An arginine on one loop of the target gives this site its character, offering both a positive charge and a long side chain to the binder helix that lies against it. The target is a 2Fe-2S ferredoxin-type domain-containing protein from the Bacteroidota/Chlorobiota group, and its partner is a 78-residue minibinder. Binding has not been measured; every structure and outcome here is a computed prediction.

Target sequence: MAIILDIKNLNQKTILLSEKKTILHSLAENNIDWMQACGAKGRCTTCKMIILEGEEYLNSLTEAENKFLAQERLKPHERLACQAMPLENEKATISVKVPKIYQLPHIEYQD

Starting binder sequence: SEELRELEEQRRLKRVLKTELDQLIEEVGEESPLLEEVKREVITEAEEAIERNPRRFSPEMLREFLRDMFEFYLPRVD

Predicted complex (target, then binder):
């Protein structure tokens, strides 16, 4: 069974997640363009997403995420798409939105 | 052409990079050999990121990326 990612401010697009892949990896497989300046290495927060619902279905914060959280570069209820992975679950929905600052200039989002 | 627009945007972003970097270094305070090495690393990675992501950066996004990299590359002192 699969966990669904619902991207609320990108036309409410939904994609299927895999427990063995980061959310960023799943986004790329579904041809959804997403910001990530550091090459998905956890060296930046440009791939961040705001978790609206379903945070409990994600892995624990990684070392990189905890570092940025302590530095206030990542806020509560934010996760890095290159670090976040869905936990095994039969049916779940994780709802997110792309923060305004990291919205790509060529893509139309809903505020 | 699209190629020309992409090159122009890269040049614009690299100018923004220099401006934002100078501002961030001013916020850190006094120069040091360690800060100079971190600055070189940040410049190298930022220029590569701009080239990898043509027309995807805004100046504001670039500033946040630079801040992230300074926080990542500065050594921890215990």
């Amino acid at each position: 069974m699969a966990i669904i990612l619902d991207i609320k401010n990108l036309n409410q697009k939904t994609i299927l997640l895999s427990e063995k892949k980061t959310i960023l990896h799943s986004l790329a497989e579904n041809n959804i363009d997403w910001m990530q300046a550091c090459g998905a290495k956890g060296r930046c927060t440009t791939c961040k997403m705001i978790i609206l619902e379903g945070e409990e279905y994600l892995n624990s914060l990684t070392e990189a995420e905890n570092k940025f959280l302590a530095q206030e570069r990542l806020k509560p209820h934010e996760r890095l798409a290159c670090q976040a992975m869905p936990l095994e679950n039969e049916k779940a929905t994780i709802s997110v939105k792309v923060p305004k600052i990291y919205q790509l200039p060529h893509i139309e989002y809903q505020d | 052409s699209e190629e020309l627009r992409e090159l122009e945007e890269q040049r614009r972003l690299k100018r923004v990079l220099k401006t934002e970097l100078d501002q961030l270094i001013e916020e850190v305070g006094e120069e040091s050999p360690l800060l100079e090495e971190v600055k070189r690393e940040v410049i190298t990675e930022a220029e590569e990121a701009i080239e990898r992501n043509p027309r995807r950066f805004s100046p504001e996004m670039l500033r946040e990326f630079l801040r992230d990299m300074f926080e990542f590359y500065l050594p921890r002192v215990d």

That arginine is target Arg73, which at the outset forms salt bridges with Glu64 and Asp68 on the binder's third helix. The binder's second helix and the loop after it reach target Arg43 and the stretch from Asp33 to Ala37. Each step makes its replacements in the working design, the best binder so far.

## Step 1: Arg55 and Asp68

Together, p.Arg55Thr in the loop and p.Asp68His in helix 3 give a far poorer predicted binder and are discarded. Binder Arg55 only grazes target Pro105, whereas Asp68 hydrogen-bonds to target Thr45, rests against Cys44 and Phe68, and pairs with Arg73. The variant cannot be placed reliably, so its contacts are unknown. Loss of the carboxylate is the likelier cause, although the replacements are not separated.

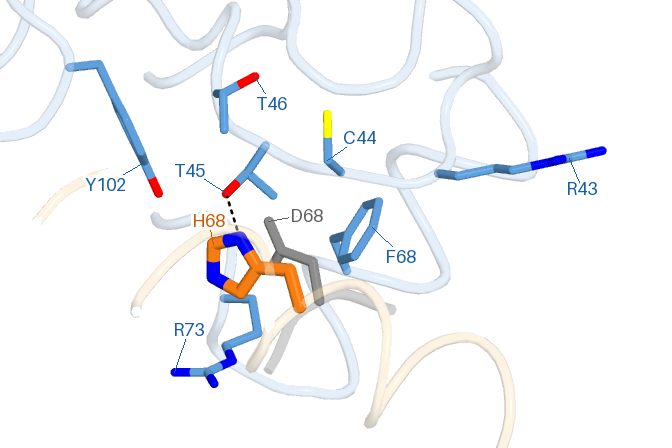
Binder p.Asp68His, with the old side chain gray and the new one orange, among target residues in blue, including Thr45, Phe68 and Arg73. Each close-up shows one of several predicted models, with close polar atoms joined by dashes; only those that persist from model to model count as bonds in the text.

## Step 2: Ala49

With p.Ala49Phe in helix 2, the design ranks about the same, and alanine stays. The methyl group just reaches target Ala37; the ring lies against both Met35 and Ala37, while binder Met69 gains contact with target Arg43. More contact does not by itself make a better design.

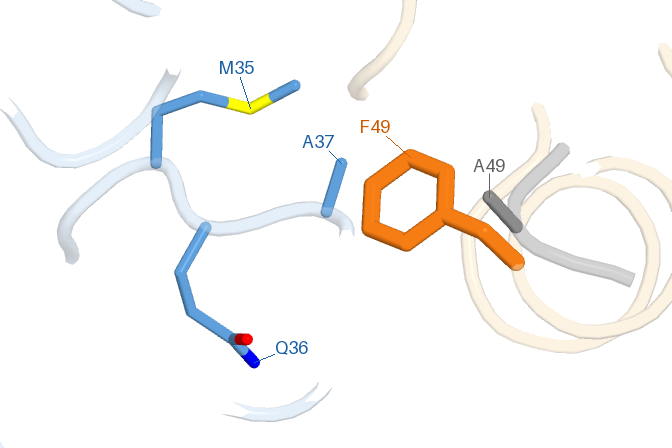
Binder p.Ala49Phe beside target Met35, Gln36 and Ala37.

## Step 3: Lys39 and Ser58

The pair p.Lys39Arg in helix 2 and p.Ser58Thr in the loop ranks better and enters the working design. Binder position 39 has no lasting target contact with either side chain. Thr58, larger than serine by a methyl group, now brushes target Pro105, while binder Glu71 loses its packing against target Arg73. These small shifts do not explain the gain.

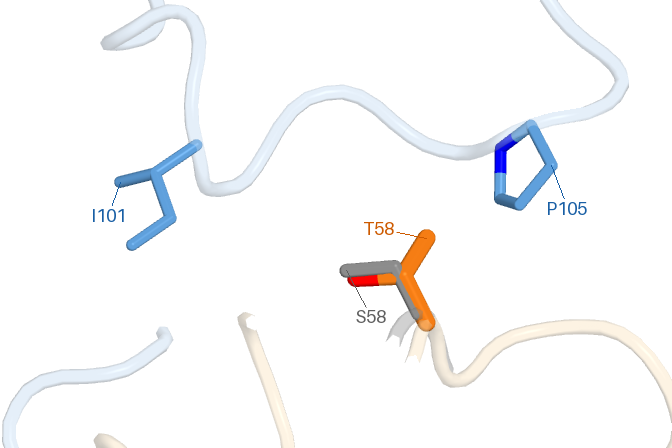
Binder p.Ser58Thr with target Ile101 and Pro105.

## Step 4: Pro75

Late in helix 3, p.Pro75Ala brings a predicted gain and is kept. Proline makes no steady contact, and alanine only skims target Gln71; elsewhere, binder Arg56 settles against target Met35. Alanine restores a backbone amide hydrogen, so the benefit may come from a more regular helix.

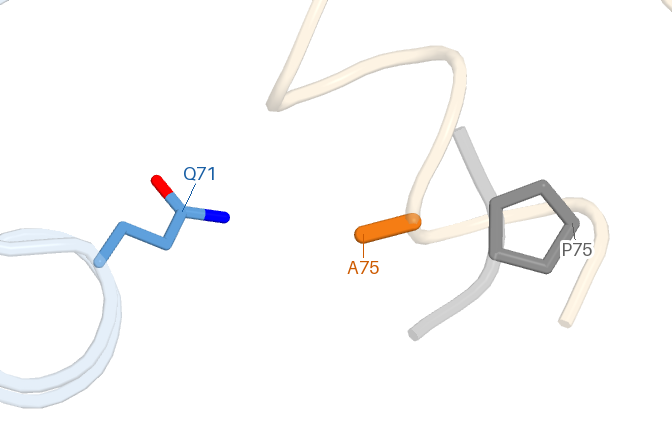
Binder p.Pro75Ala near target Gln71.

## Step 5: Glu64 and Glu71

When helix 3 receives p.Glu64Ser and p.Glu71Leu, the modelled interface improves, and both are carried forward. Binder Ser64 gives up the salt bridge to target Arg73 and the contact with Ile101. It keeps the backbone hydrogen bond to Arg73 and the packing against Tyr102, and adds hydrogen bonds to both. Where binder Glu71 hardly meets target Gln71, leucine lies against Gln71 and Arg73, plausibly along their nonpolar stems. Either replacement, or both, could be responsible.

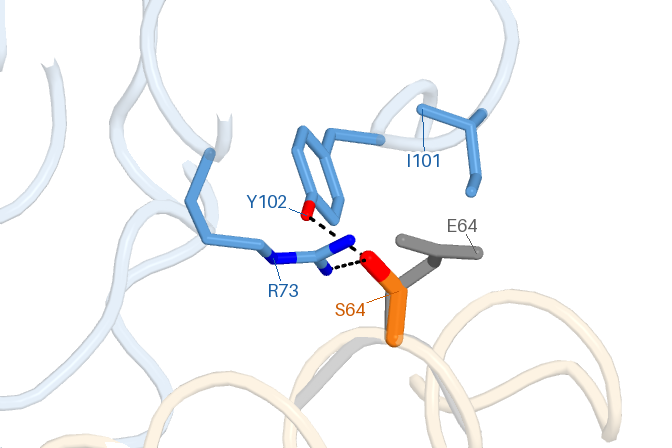
Binder p.Glu64Ser with target Arg73, Ile101 and Tyr102.

## Step 6: Ala49 and Met69

Combining p.Ala49Phe with p.Met69Phe in helix 3 causes a large predicted loss, and neither is kept. Binder Phe49 presses on target Ala37, and Phe69 extends methionine's contact with target Arg43 to Ala37, Cys38 and Cys44. Meanwhile, binder Arg52 loses its hydrogen bond to the Ala37 backbone, Phe57 leaves that same residue, and Arg56 leaves target Met35. The rings appear to displace established contacts.

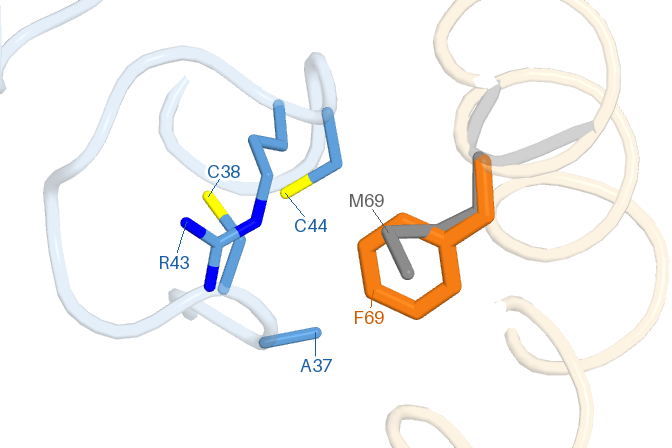
Binder p.Met69Phe with target Ala37, Cys38, Arg43 and Cys44.

## Step 7: Ala49 and Arg56

The variant carrying p.Ala49Leu and the loop replacement p.Arg56Gln ranks far worse and is dropped. Binder Arg56 forms a salt bridge with target Asp33, hydrogen-bonds to the Trp34 backbone and leans on Met35 and Leu104. The shorter, neutral glutamine manages only glancing contacts. Binder Leu49 sits against target Ala37, and the Arg52 hydrogen bond again disappears, so both replacements may contribute.

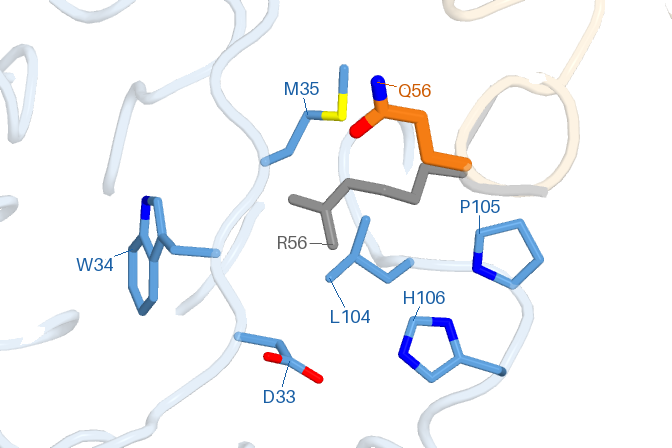
Binder p.Arg56Gln with target Asp33, Trp34, Met35, Leu104 and Pro105.

## Step 8: Leu17

In helix 1, p.Leu17Ile leaves the ranking essentially unchanged and is not adopted. Neither isomer has a steady contact with the target, consistent with a conservative exchange outside the interface.

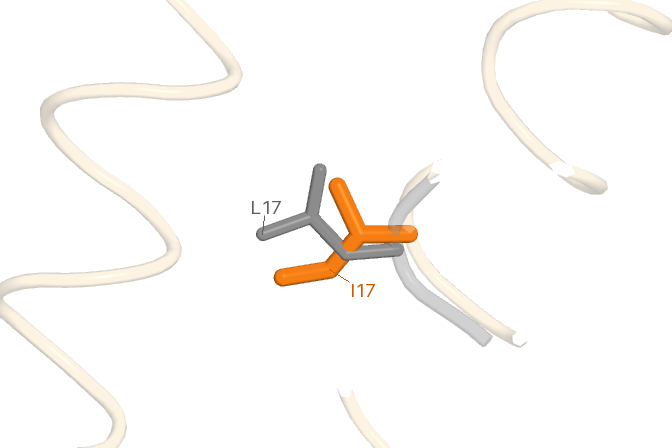
Binder p.Leu17Ile, with no target residue close enough to draw.

## Step 9: Ser32 and Phe57

Two loop replacements, p.Ser32Thr and p.Phe57Ile, make a poorer predicted binder and are set aside. Binder position 32 does not engage the target before or after. Phe57 covers target Met35 and Ala37, whereas isoleucine scarcely reaches Met35, from which binder Arg56 also withdraws. A new contact between binder Met61 and target Ile101 apparently cannot make up for the missing ring.

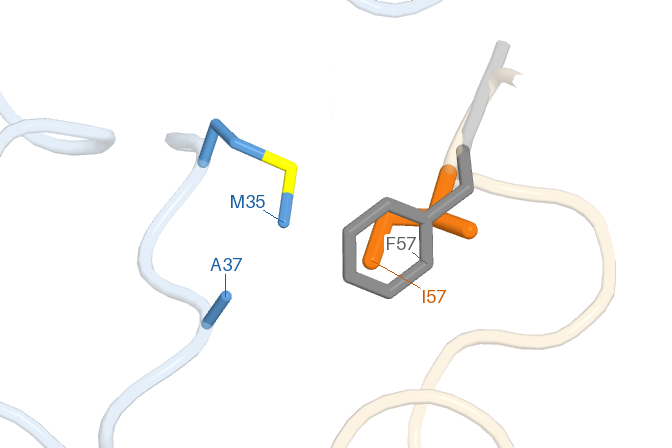
Binder p.Phe57Ile beside target Met35 and Ala37.

## Step 10: Val42 and Pro54

With p.Val42Ala in helix 2 and p.Pro54Ala in the loop, the modelled interface deteriorates, and the working design stands. Neither position holds a target contact in either form. Binder Leu71 gains a backbone hydrogen bond with target Gln71, while Arg56 loses target Met35. The effect seems indirect, perhaps arising in the binder's own packing.

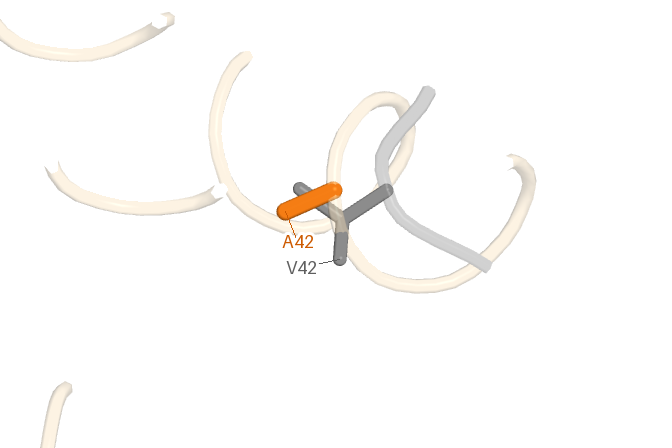
Binder p.Val42Ala, with no target residue near enough to show.

## Step 11: Ala49

Tried alone on the present working design, p.Ala49Phe ranks far worse and is rejected. The ring now lies against target Ala37 only. Binder Arg52 loses its hydrogen bond, and both Arg56 and Phe57 part from target Met35. The same replacement is neutral in step 2, which suggests that the intervening changes leave less room for it.

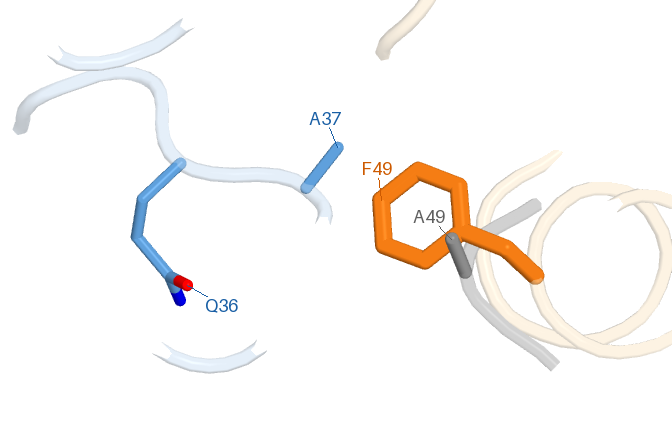
Binder p.Ala49Phe beside target Gln36 and Ala37.

## Step 12: Phe57

Adding a hydroxyl through p.Phe57Tyr produces a large predicted loss, so phenylalanine remains. Tyrosine keeps the contact with target Met35 but loses Ala37. The binder's Arg52 hydrogen bond and the packing of Arg56 against Met35 go too. Presumably the longer, polar tip does not fit and shifts the loop.

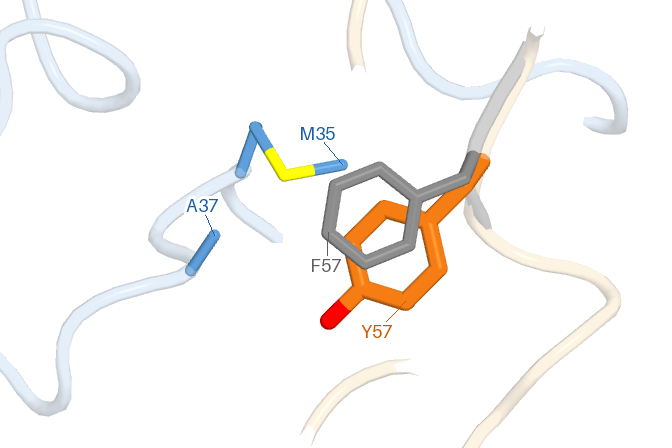
Binder p.Phe57Tyr with target Met35 and Ala37.

## Step 13: Asp78

At the C terminus, p.Asp78Gln yields a better predicted binder and joins the working design. Neither side chain steadily touches the target. A negative charge is removed, but the contacts offer no explanation.

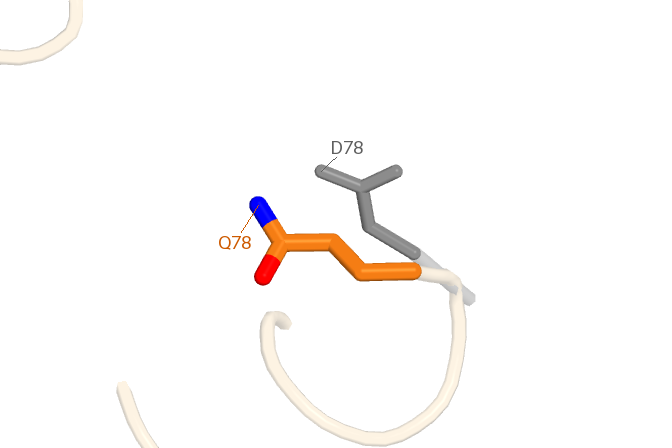
Binder p.Asp78Gln, with no target residue within drawing distance.

## Step 14: Ala49

The replacement p.Ala49Thr ranks worse and is not retained. Threonine meets target Ala37 more fully than alanine does, but binder Arg52 loses its bond there, and binder Arg56 and Met69 lose target Met35 and Arg43, respectively. In this background, even a small branched side chain seems to crowd the site.

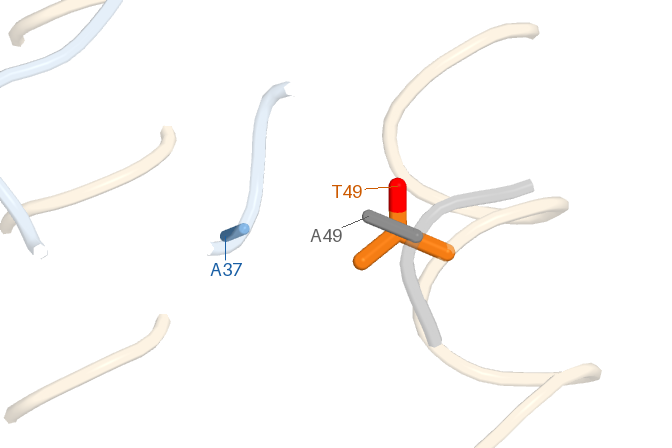
Binder p.Ala49Thr next to target Ala37.

## Step 15: Phe57 and Tyr73

Under p.Phe57Ser and the helix 3 replacement p.Tyr73Glu, the modelled interface deteriorates sharply; both are discarded. Serine abandons target Met35 and Ala37 for a faint touch on Pro105. Binder Tyr73 hydrogen-bonds to target Arg43, but glutamate finds no steady partner despite its complementary charge. The binder's Arg52 bond and Arg56 packing against Met35 also vanish, and the cost cannot be divided between the replacements.

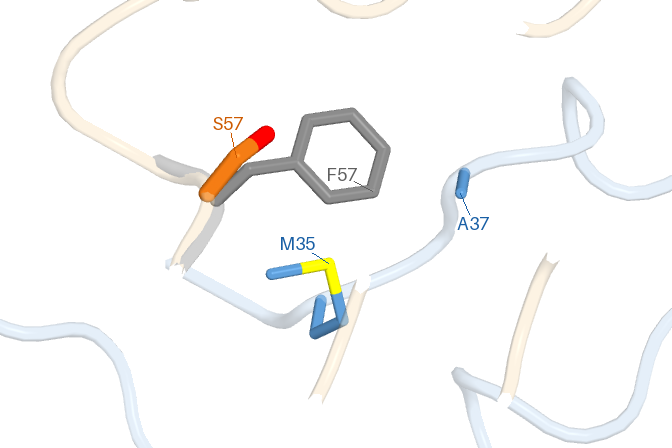
Binder p.Phe57Ser with target Met35 and Ala37.

## Step 16: Pro54

On its own, p.Pro54Ala makes no appreciable predicted difference, and proline stays. Neither residue engages the target. This points to p.Val42Ala, or the combination, as the source of the loss in step 10.

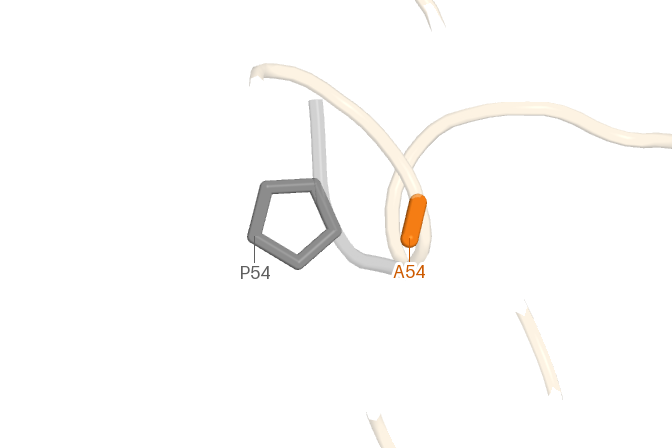
Binder p.Pro54Ala, with no target residue close enough to appear.

## Step 17: Glu45 and Ser64

Introducing p.Glu45Phe in helix 2 with p.Ser64Leu gives a far poorer predicted binder, which is dropped. Binder position 45 trades its salt bridge with target Arg43 for contact with Cys38. Leu64 rests on target Ile101 and Tyr102 but lacks serine's hydrogen bonds. Binder Tyr73 loses its bond to target Arg43, Arg56 leaves target Met35, and Arg67 no longer holds its charge close to target Arg73. Nonpolar contact seems a poor substitute for these polar links taken together.

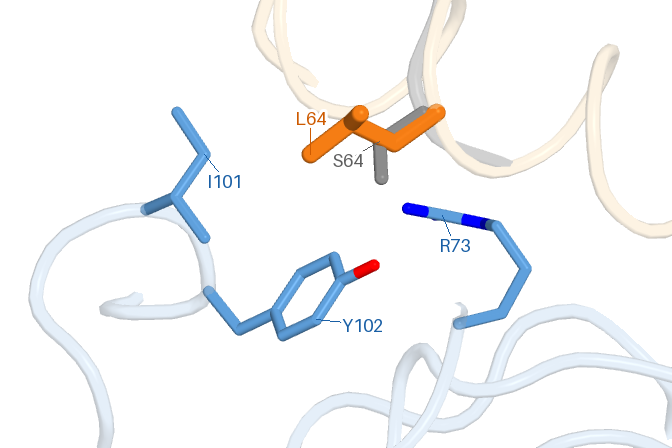
Binder p.Ser64Leu with target Arg73, Ile101 and Tyr102.

## Step 18: Arg52 and Arg67

The pair p.Arg52Lys in helix 2 and p.Arg67Glu in helix 3 brings a predicted loss and is not kept. Binder Glu67 still lies against target Arg73 and turns a like-charge encounter into a salt bridge. Lys52, however, does not reproduce arginine's bond to the target Ala37 backbone, and binder Arg56 and Tyr73 lose target Met35 and Arg43, respectively. These losses may outweigh the new ion pair, which is not tested alone.

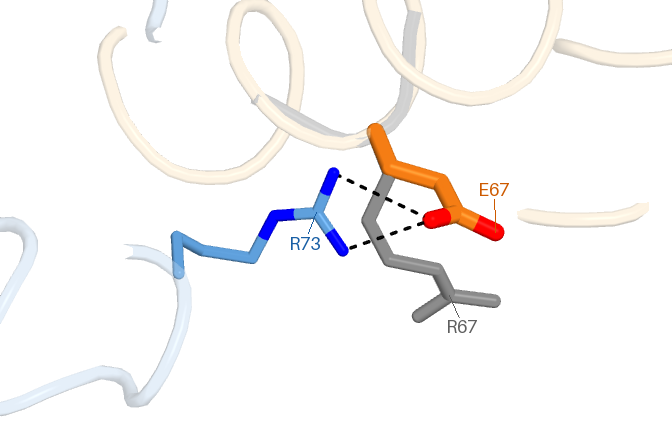
Binder p.Arg67Glu facing target Arg73.

## The resulting design

The best design is that of step 13, carrying p.Lys39Arg, p.Ser58Thr, p.Glu64Ser, p.Glu71Leu, p.Pro75Ala and p.Asp78Gln. It ranks far better than the start, and its interface is predicted with confidence.

Final binder sequence: SEELRELEEQRRLKRVLKTELDQLIEEVGEESPLLEEVRREVITEAEEAIERNPRRFTPEMLRSFLRDMFLFYLARVQ

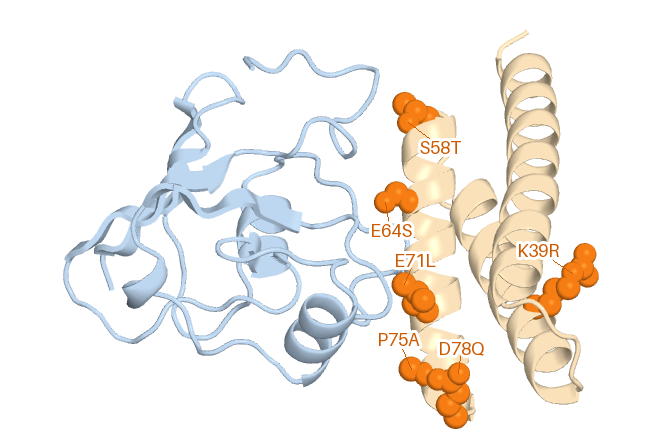
The final complex, with the target pale blue, the binder pale orange and the side chains that differ from the start as orange spheres.

Along target Asp33 to Ala37, the predictions favor binder arginines at 52 and 56, which bond to the target backbone, and phenylalanine at 57. Every variant that loses the Arg52 bond ranks worse. Around target Arg73, they favor aspartate at binder position 68 and, as a pair, serine at 64 and leucine at 71, with alanine rather than proline at 75. Binder Glu45 and Tyr73 supply polar partners for target Arg43, while Met69 and Phe72 lie against it. Binder Met61 and Phe65 provide further nonpolar contact, although neither is varied.

The predictions argue against enlarging binder position 49 in the later designs, replacing Phe57 even with tyrosine, and giving up hydrogen bonds for bulk. On this target, they favor a new contact only when the binder's hold on Met35 and Ala37 survives it.